Student: The target is a Sel1 repeat protein from Pasteurellaceae: MNWGIVYPQDYKKAKYYYELSANQGDSDAQLNLGTLYYNGKGVHQDSQKAKYYYELSANQGDSNALLYLADLYIFGKGVTRNQEKAEYYLRLSANQGNTKAIELLDILNKYPNK

The starting nanobody, numbered sequentially along its chain: QVQLVESGGGLVQAGDSLRLSCAASGRTYLINRMAWFRQAPGKEREFVAAISWSGGSTYYADSVRGRFTISKDNAKNTVNLRMNSLKSEDTAIYYCAASLHVGDYPYDDEDLYDYWGQGTQVTVSS

Predicted structure:
Amino acid sequence: MNWGIVYPQDYKKAKYYYELSANQGDSDAQLNLGTLYYNGKGVHQDSQKAKYYYELSANQGDSNALLYLADLYIFGKGVTRNQEKAEYYLRLSANQGNTKAIELLDILNKYPNK
Amino acid sequence: QVQLVESGGGLVQAGDSLRLSCAASGRTYLINRMAWFRQAPGKEREFVAAISWSGGSTYYADSVRGRFTISKDNAKNTVNLRMNSLKSEDTAIYYCAASLHVGDYPYDDEDLYDYWGQGTQVTVSS
């Protein structure tokens, strides 16, 4: 049995390890599982499952998960569009220094008024 | 949602240098890693190089280590591949790819890249 962390040509094993890490509370693994469902890579696309995993990661304070949650609310993916909620998540992410969240907040606040 | 456009390919002689660029547009704030893959005629697509967006960490296939350099320009949302000491074996279509995945995951696993460009041809003659 290979004890390697990675099986480059066996995506089922890589996905399986992501699920194991996510079940143990790994916020990066939760975020990545959400992204698999968001894009339908190796799984049937499911924005509701993406939201679920992004929330698990965001509840642990992961700034990228907060950014991805905001993106779901901006575009109504798996949720009803809600700019107020999106900006809330972006502010939390930006307060942690996430430069992508800072940039997106700037876009939302400046370009509709330019 | 994210569009990637490669440029800079062409015909060169063995030993020459070439610089590829990949411009990202759209919802680029979602990108966490960018990479170059390549596909020679009749072969499987293979990993070339990757760069993590937040930390700038770089990764290379053994076949290009020391000859190729990947870099990024955050202001322009571009990734560049500087290819030195080109060999005929480097002849391929080069694809830019972008990933939304974070953490310590296989950087050479093409299934973990969510967006792909259309490719640019590099031909190295002897």
């Amino acid at each position: 049995m290979n004890w390697g962390i990675v099986y480059p040509q066996d995506y089922k094993k890589a996905k399986y390890y992501y699920e194991l890490s996510a079940n143990q509370g790994d916020s990066d693994a939760q975020l990545n599982l959400g992204t698999l469902y968001y894009n339908g890579k190796g799984v049937h696309q499911d924005s509701q499952k993406a939201k679920y995993y992004y929330e698990l990661s965001a509840n642990q304070g992961d700034s990228n998960a907060l950014l991805y949650l905001a993106d779901l609310y901006i575009f109504g993916k798996g949720v009803t569009r809600n700019q107020e909620k999106a900006e809330y998540y972006l502010r939390l992410s930006a307060n942690q220094g996430n430069t992508k969240a800072i940039e997106l907040l700037d876009i939302l606040n400046k370009y509709p008024n330019k | 949602q994210v569009q990637l456009v490669e440029s800079g390919g062409g015909l060169v002689q063995a030993g020459d240098s070439l610089r590829l660029s990949c411009a990202a547009s759209g919802r680029t704030y979602l990108i966490n890693r960018m990479a170059w893959f390549r596909q020679a005629p009749g072969k499987e697509r293979e990993f070339v190089a990757a760069i993590s967006w937040s930390g700038g960490s770089t990764y290379y296939a053994d076949s290009v280590r020391g000859r190729f350099t990947i870099s990024k320009d955050n202001a322009k949302n571009t990734v560049n591949l500087r290819m030195n000491s080109l060999k005929s074996e480097d002849t391929a279509i080069y694809y830019c790819a972008a990933s939304l995945h974070v953490g310590d995951y296989p950087y050479d696993d093409e299934d973990l890249y969510d967006y792909w460009g259309q490719g640019t041809q590099v031909t190295v003659s002897s």

Tutor: All structures and outcomes here come from computation, not from experiment.

Student: The first round is L100M, in CDR3. Leu100 packs against the target's Thr35, and its backbone hydrogen-bonds to Tyr68. Should this change be avoided?

Tutor: No, it is predicted to boost binding greatly. Met100 keeps both contacts and also reaches the target's Tyr38 and Tyr68 rings, probably because its longer, flexible side chain fits between them. L100M joins the baseline.

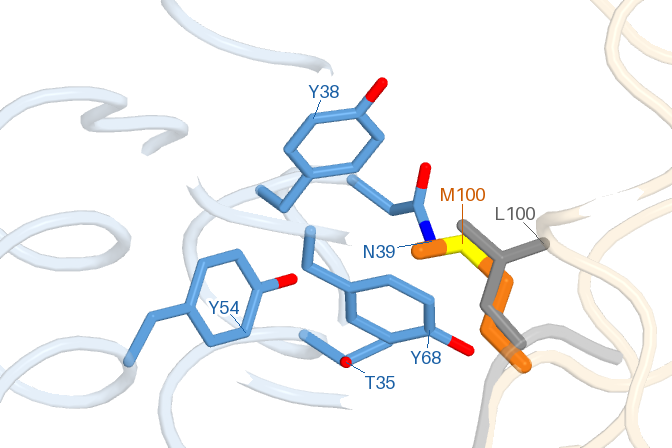
L100M near Thr35, Tyr38 and Tyr68, with the old side chain gray, the new one orange and target residues blue. Dashes in these pictures mark polar contacts in a single prediction; the text goes by what most predictions agree on, which may be fewer bonds.

Student: In CDR1, Tyr29 lies against the target's Leu67, Asp71 and Leu104 and hydrogen-bonds to Asp71. Does the Y29F variant hold on more tightly?

Tutor: Seemingly not; its predicted grip loosens sharply. Phe29 keeps the packing but has no hydroxyl for Asp71. That bond appears to matter more than the contacts CDR3 gains elsewhere.

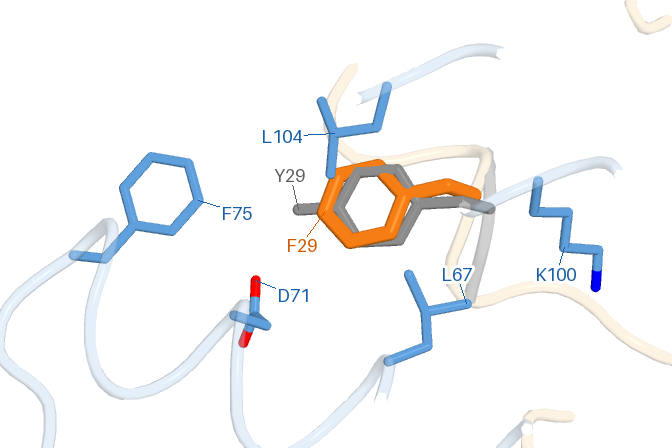
Y29F with the target's Leu67, Asp71 and Leu104.

Student: Met100 touches the target's Thr35, Tyr38 and Tyr68. I'm worried M100Q might wreck binding. Should I be?

Tutor: Yes, binding is predicted to worsen. Gln100 keeps the backbone bond and adds a hydrogen bond to the target's Asn39, but stops packing against both tyrosines. A polar amide seems a poor trade for methionine here.

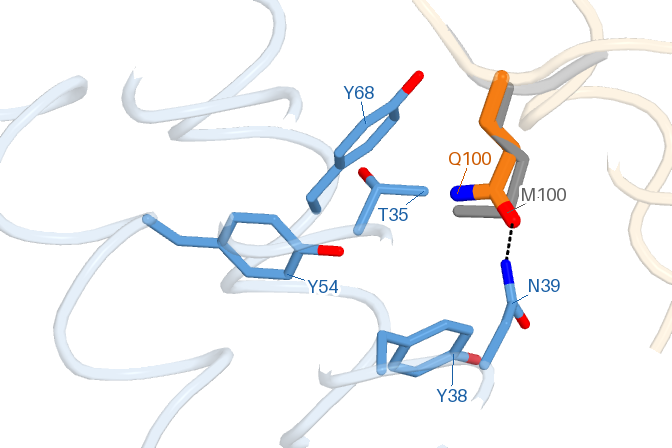
M100Q among the target's Thr35, Tyr38, Asn39 and Tyr68.

Student: Asp109, in CDR3, has no lasting contact with the target. Should D109Y be avoided?

Tutor: Yes, predicted binding drops steeply, and the variant can't be placed reliably on the target. The contacts don't explain why.

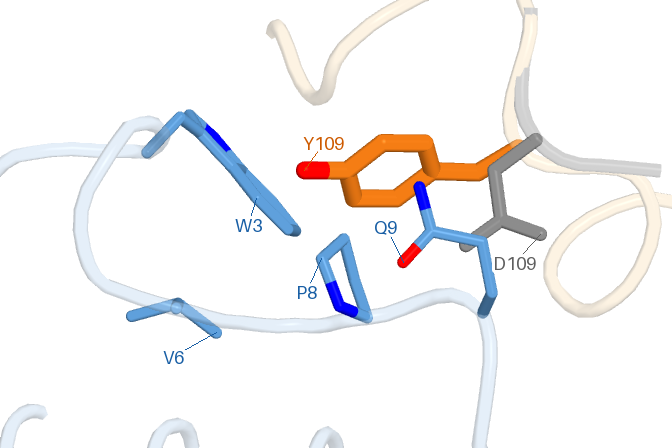
D109Y overlaid on the baseline pose, near the target's Trp3, Val6 and Pro8.

Student: Gly103, also in CDR3, only grazes the target's Asp28. Does G103Y give a tighter hold?

Tutor: Seemingly not; the prediction is far worse, with no trustworthy binding arrangement. There may be no room for a ring, or the loop may need glycine's flexibility.

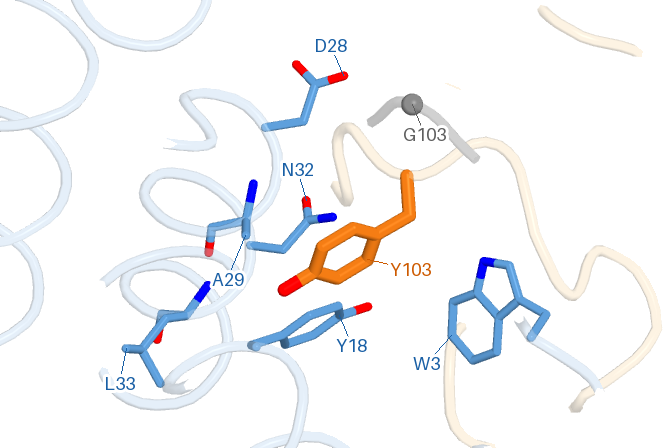
G103Y overlaid on the baseline pose, near the target's Tyr18, Asp28 and Asn32.

Student: G103E replaces that same glycine beside the target's Asp28. Should I worry?

Tutor: Yes, binding is expected to weaken, though less than with tyrosine. Glu103 finds no stable partner. Repulsion from Asp28 could contribute, but both results suggest this spot prefers glycine.

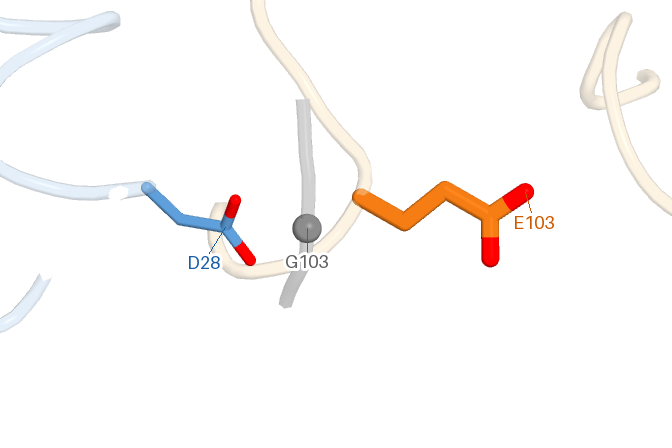
G103E beside the target's Asp28.

Student: Pro106, in CDR3, rests on the target's Trp3. Should P106G be avoided?

Tutor: No, it improves predicted binding. Gly106 gives up that contact, but the neighboring Tyr105 now settles against the target's Ala14, Tyr17 and Tyr18. Removing the rigid proline probably lets the loop adjust. P106G is carried forward.

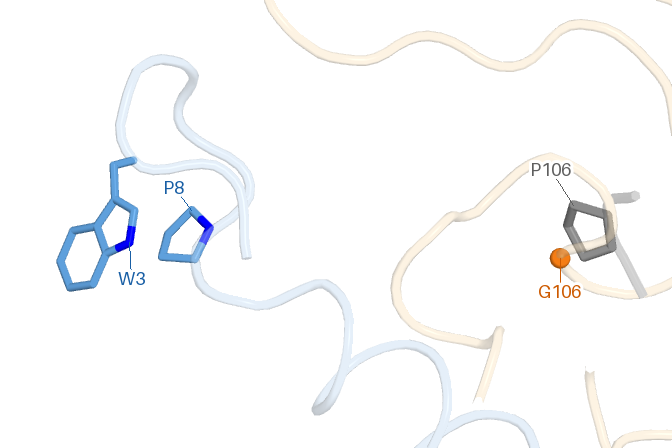
P106G with the target's Trp3 and Pro8.

Student: Asn32, in CDR1, hydrogen-bonds to the target's Tyr68. Does the N32K variant hold on more tightly?

Tutor: Seemingly yes, going by the prediction. Lys32 hydrogen-bonds to the target's Asn64 and lies along Asn64 and Tyr68; its length likely allows both. Meanwhile, the target's Lys100 loses a bond to the binder's Ile31 backbone and gains one to framework Asn77. N32K enters the baseline.

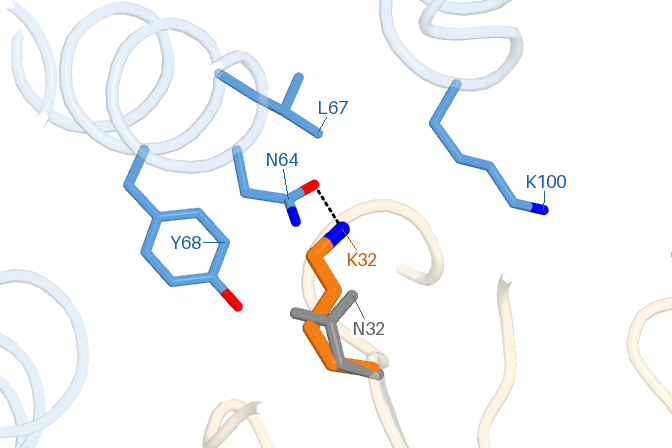
N32K with the target's Asn64, Tyr68 and Lys100.

Student: Tyr29 now touches the target's Leu67, Asp71, Lys100 and Leu104, and still bonds to Asp71. Might Y29Q wreck binding?

Tutor: Yes, the prediction is much worse and gives no dependable pose. Glutamine can donate a hydrogen bond, but presumably lacks the ring's reach and packing surface.

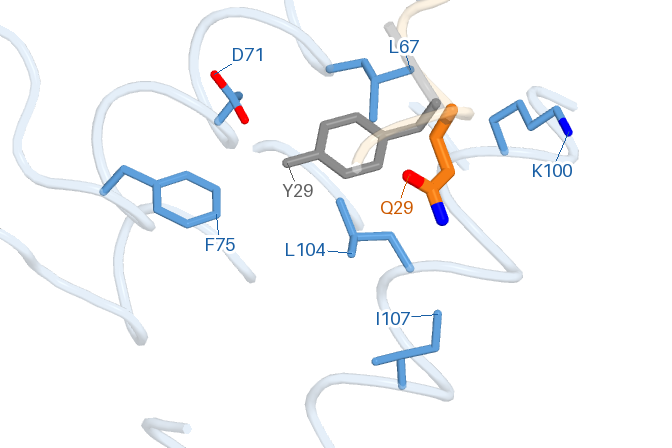
Y29Q overlaid on the baseline pose, near the target's Leu67, Asp71 and Leu104.

Student: Trp53, in CDR2, just brushes the target's Lys100. Should W53K be avoided?

Tutor: Yes, computed binding falls heavily, and the placement becomes uncertain. So light a contact hardly explains that. Perhaps the new lysine repels the target's, or the tryptophan supports the binder's own loops.

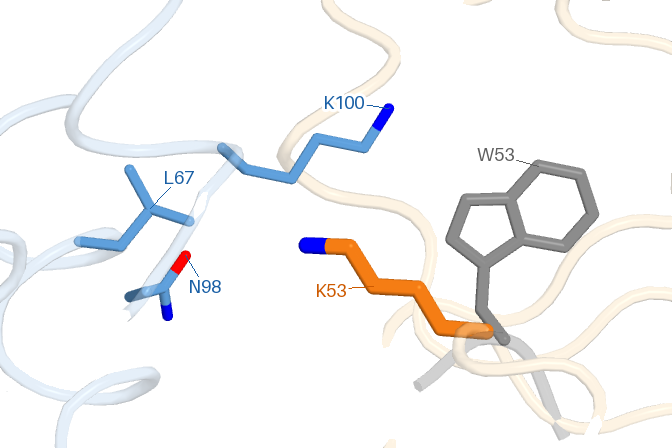
W53K overlaid on the baseline pose, near the target's Leu67, Asn98 and Lys100.

Student: Arg27, in CDR1, forms a salt bridge with the target's Asp71, hydrogen-bonds to Tyr38 and leans on Phe75, close to the positive Lys77. Does R27L tighten the hold?

Tutor: Seemingly not; the predicted grip stays similar. Leu27 retains only the Phe75 contact. Relief from Lys77's charge, plus a new bond from the binder's Tyr113 backbone to the target's Lys41, may offset the losses. The baseline keeps arginine.

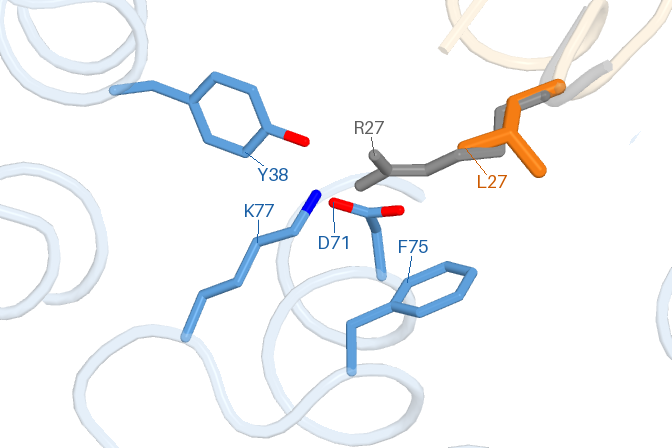
R27L with the target's Tyr38, Asp71, Phe75 and Lys77.

Student: Tyr113, in CDR3, makes only glancing contact with the target's Lys41. Should I worry about Y113W?

Tutor: No, it seems to leave predicted binding alone, although the binder's Asn77 loses its bond to the target's Lys100. Trp113 is just as peripheral, so the larger ring probably has little to do. Tyrosine stays.

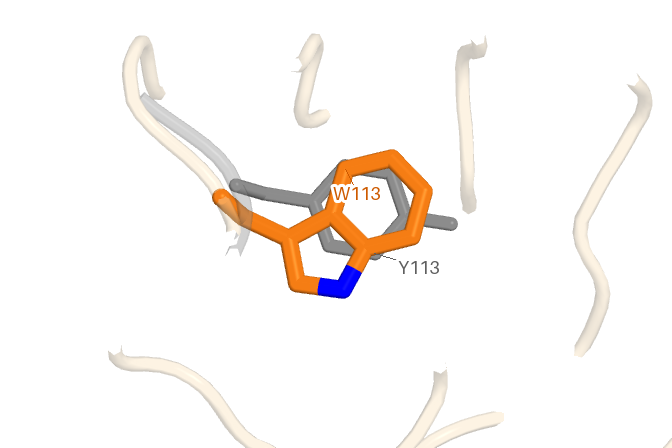
Y113W, with no target residue near enough to draw.

Student: Should Y29P be avoided? It replaces the tyrosine that bonds to the target's Asp71 and packs against Leu67, Lys100 and Leu104.

Tutor: Yes, predicted binding plunges, and no convincing pose emerges. Proline offers neither aromatic ring nor hydroxyl and may distort CDR1. Taken with phenylalanine and glutamine, this suggests the position needs both features.

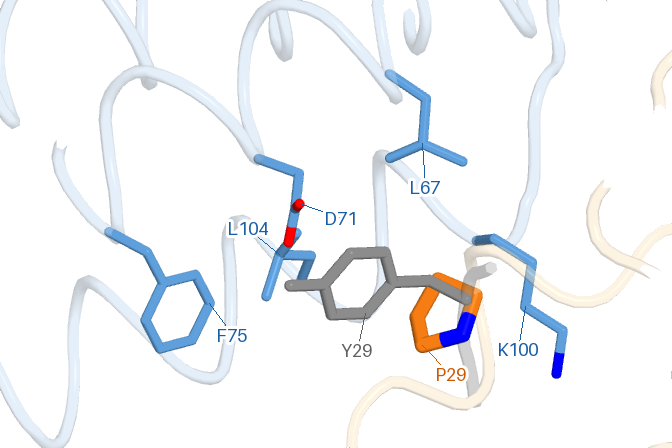
Y29P overlaid on the baseline pose, near the target's Leu67, Asp71 and Leu104.

Student: Next door, Leu30 packs against the target's Tyr68 and Asp71, with a backbone bond to Tyr68. Does L30I hold on more tightly?

Tutor: Seemingly not; the modelled grip is far looser. Ile30 keeps the Tyr68 contacts but loses Asp71, and the binder shifts on the target. Branching closer to the backbone may spoil a snug fit.

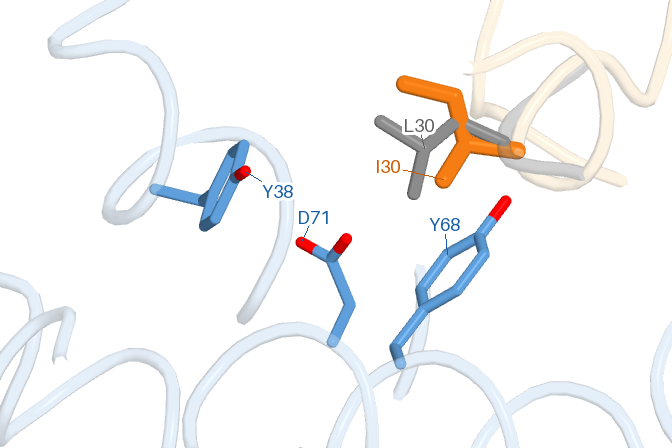
L30I with the target's Tyr38, Tyr68 and Asp71.

Student: M100Q comes up again on the current baseline, where Met100 still touches the target's Thr35, Tyr38 and Tyr68. Should I be worried?

Tutor: Yes, and this time the predicted loss is large. Gln100 again bonds to the target's Asn39 and even keeps its packing on Tyr68, but misses Tyr38. Both rounds point toward nonpolar contact with Tyr38 being valuable.

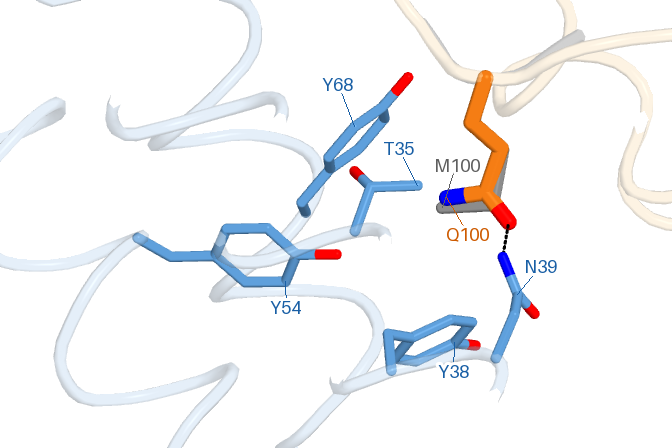
M100Q with the target's Tyr38, Asn39 and Tyr68.

Student: Tyr105, in CDR3, lies against the target's Ala14, Tyr17 and Tyr18. Should Y105A be avoided?

Tutor: Yes, binding is predicted to drop a great deal. Ala105 makes no lasting contact, likely being too short to cover that patch, and the binder's Asn77 also loses its bond to the target's Lys100.

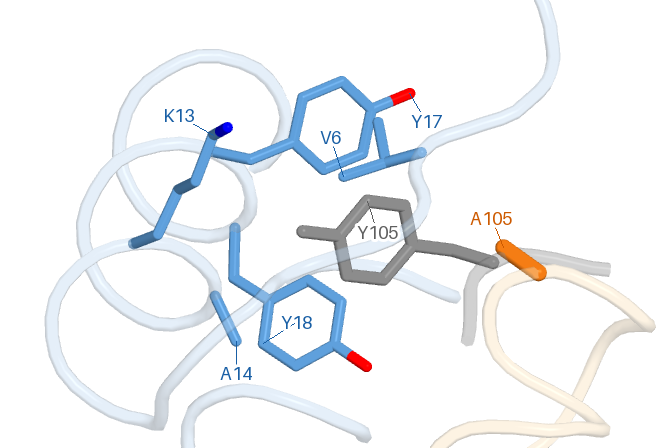
Y105A with the target's Ala14, Tyr17 and Tyr18.

Student: Asp111, in CDR3, packs against the target's Tyr11, near the similarly charged Asp10. Does D111K hold on more tightly?

Tutor: Seemingly not; its predicted grip loosens. Lys111 forms no salt bridge with Asp10, leaves Tyr11 and only skims the target's Lys41. The binder's Leu30 also loses contact with Asp71. The lost packing may outweigh any relief from repulsion.

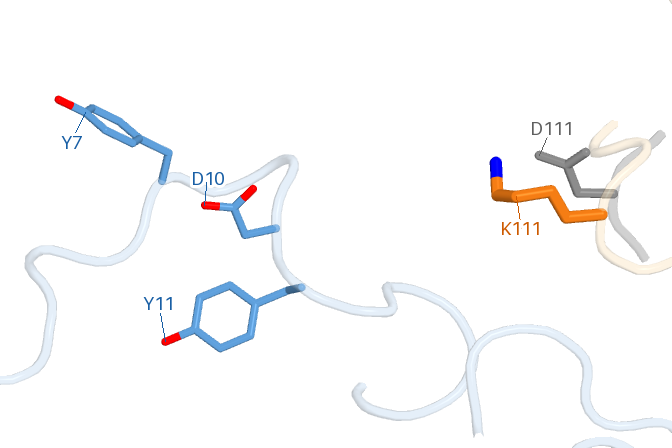
D111K with the target's Tyr7, Asp10 and Tyr11.

Student: Which design comes out best overall?

Tutor: The one carrying L100M, P106G and N32K. It is predicted to bind far better than the start, with a confidently modelled interface.

Its sequence is: QVQLVESGGGLVQAGDSLRLSCAASGRTYLIKRMAWFRQAPGKEREFVAAISWSGGSTYYADSVRGRFTISKDNAKNTVNLRMNSLKSEDTAIYYCAASMHVGDYGYDDEDLYDYWGQGTQVTVSS

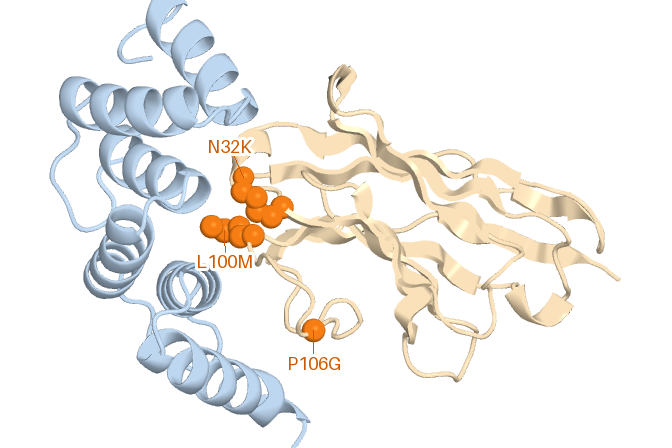
The final complex, with the target pale blue, the binder pale orange and side chains that differ from the start as orange spheres.

Student: So what does this target want from a binder?

Tutor: The predictions favor close packing by CDR1 and CDR3 against its tyrosine-rich helices. In CDR1, they favor tyrosine at 29, with its hydroxyl on the target's Asp71; leucine at 30, against Tyr68 and Asp71; and lysine at 32, reaching Asn64.

In CDR3, they favor flexible, nonpolar methionine at 100, against the target's Thr35, Tyr38 and Tyr68, and tyrosine at 105, over Ala14, Tyr17 and Tyr18, with glycines at 103 and 106. The binder's His101, Val102 and Asp114 also make contacts, but go untested. Position 27 tolerates leucine, and 113 tolerates tryptophan.

They argue against removing Tyr29's hydroxyl or ring, isoleucine at 30, glutamine at 100, bulk or acid at 103, shrinking Tyr105 and reversing Asp111's charge. They also favor keeping the binder's Trp53 and Asp109, where substitutions cost heavily despite little contact with the target.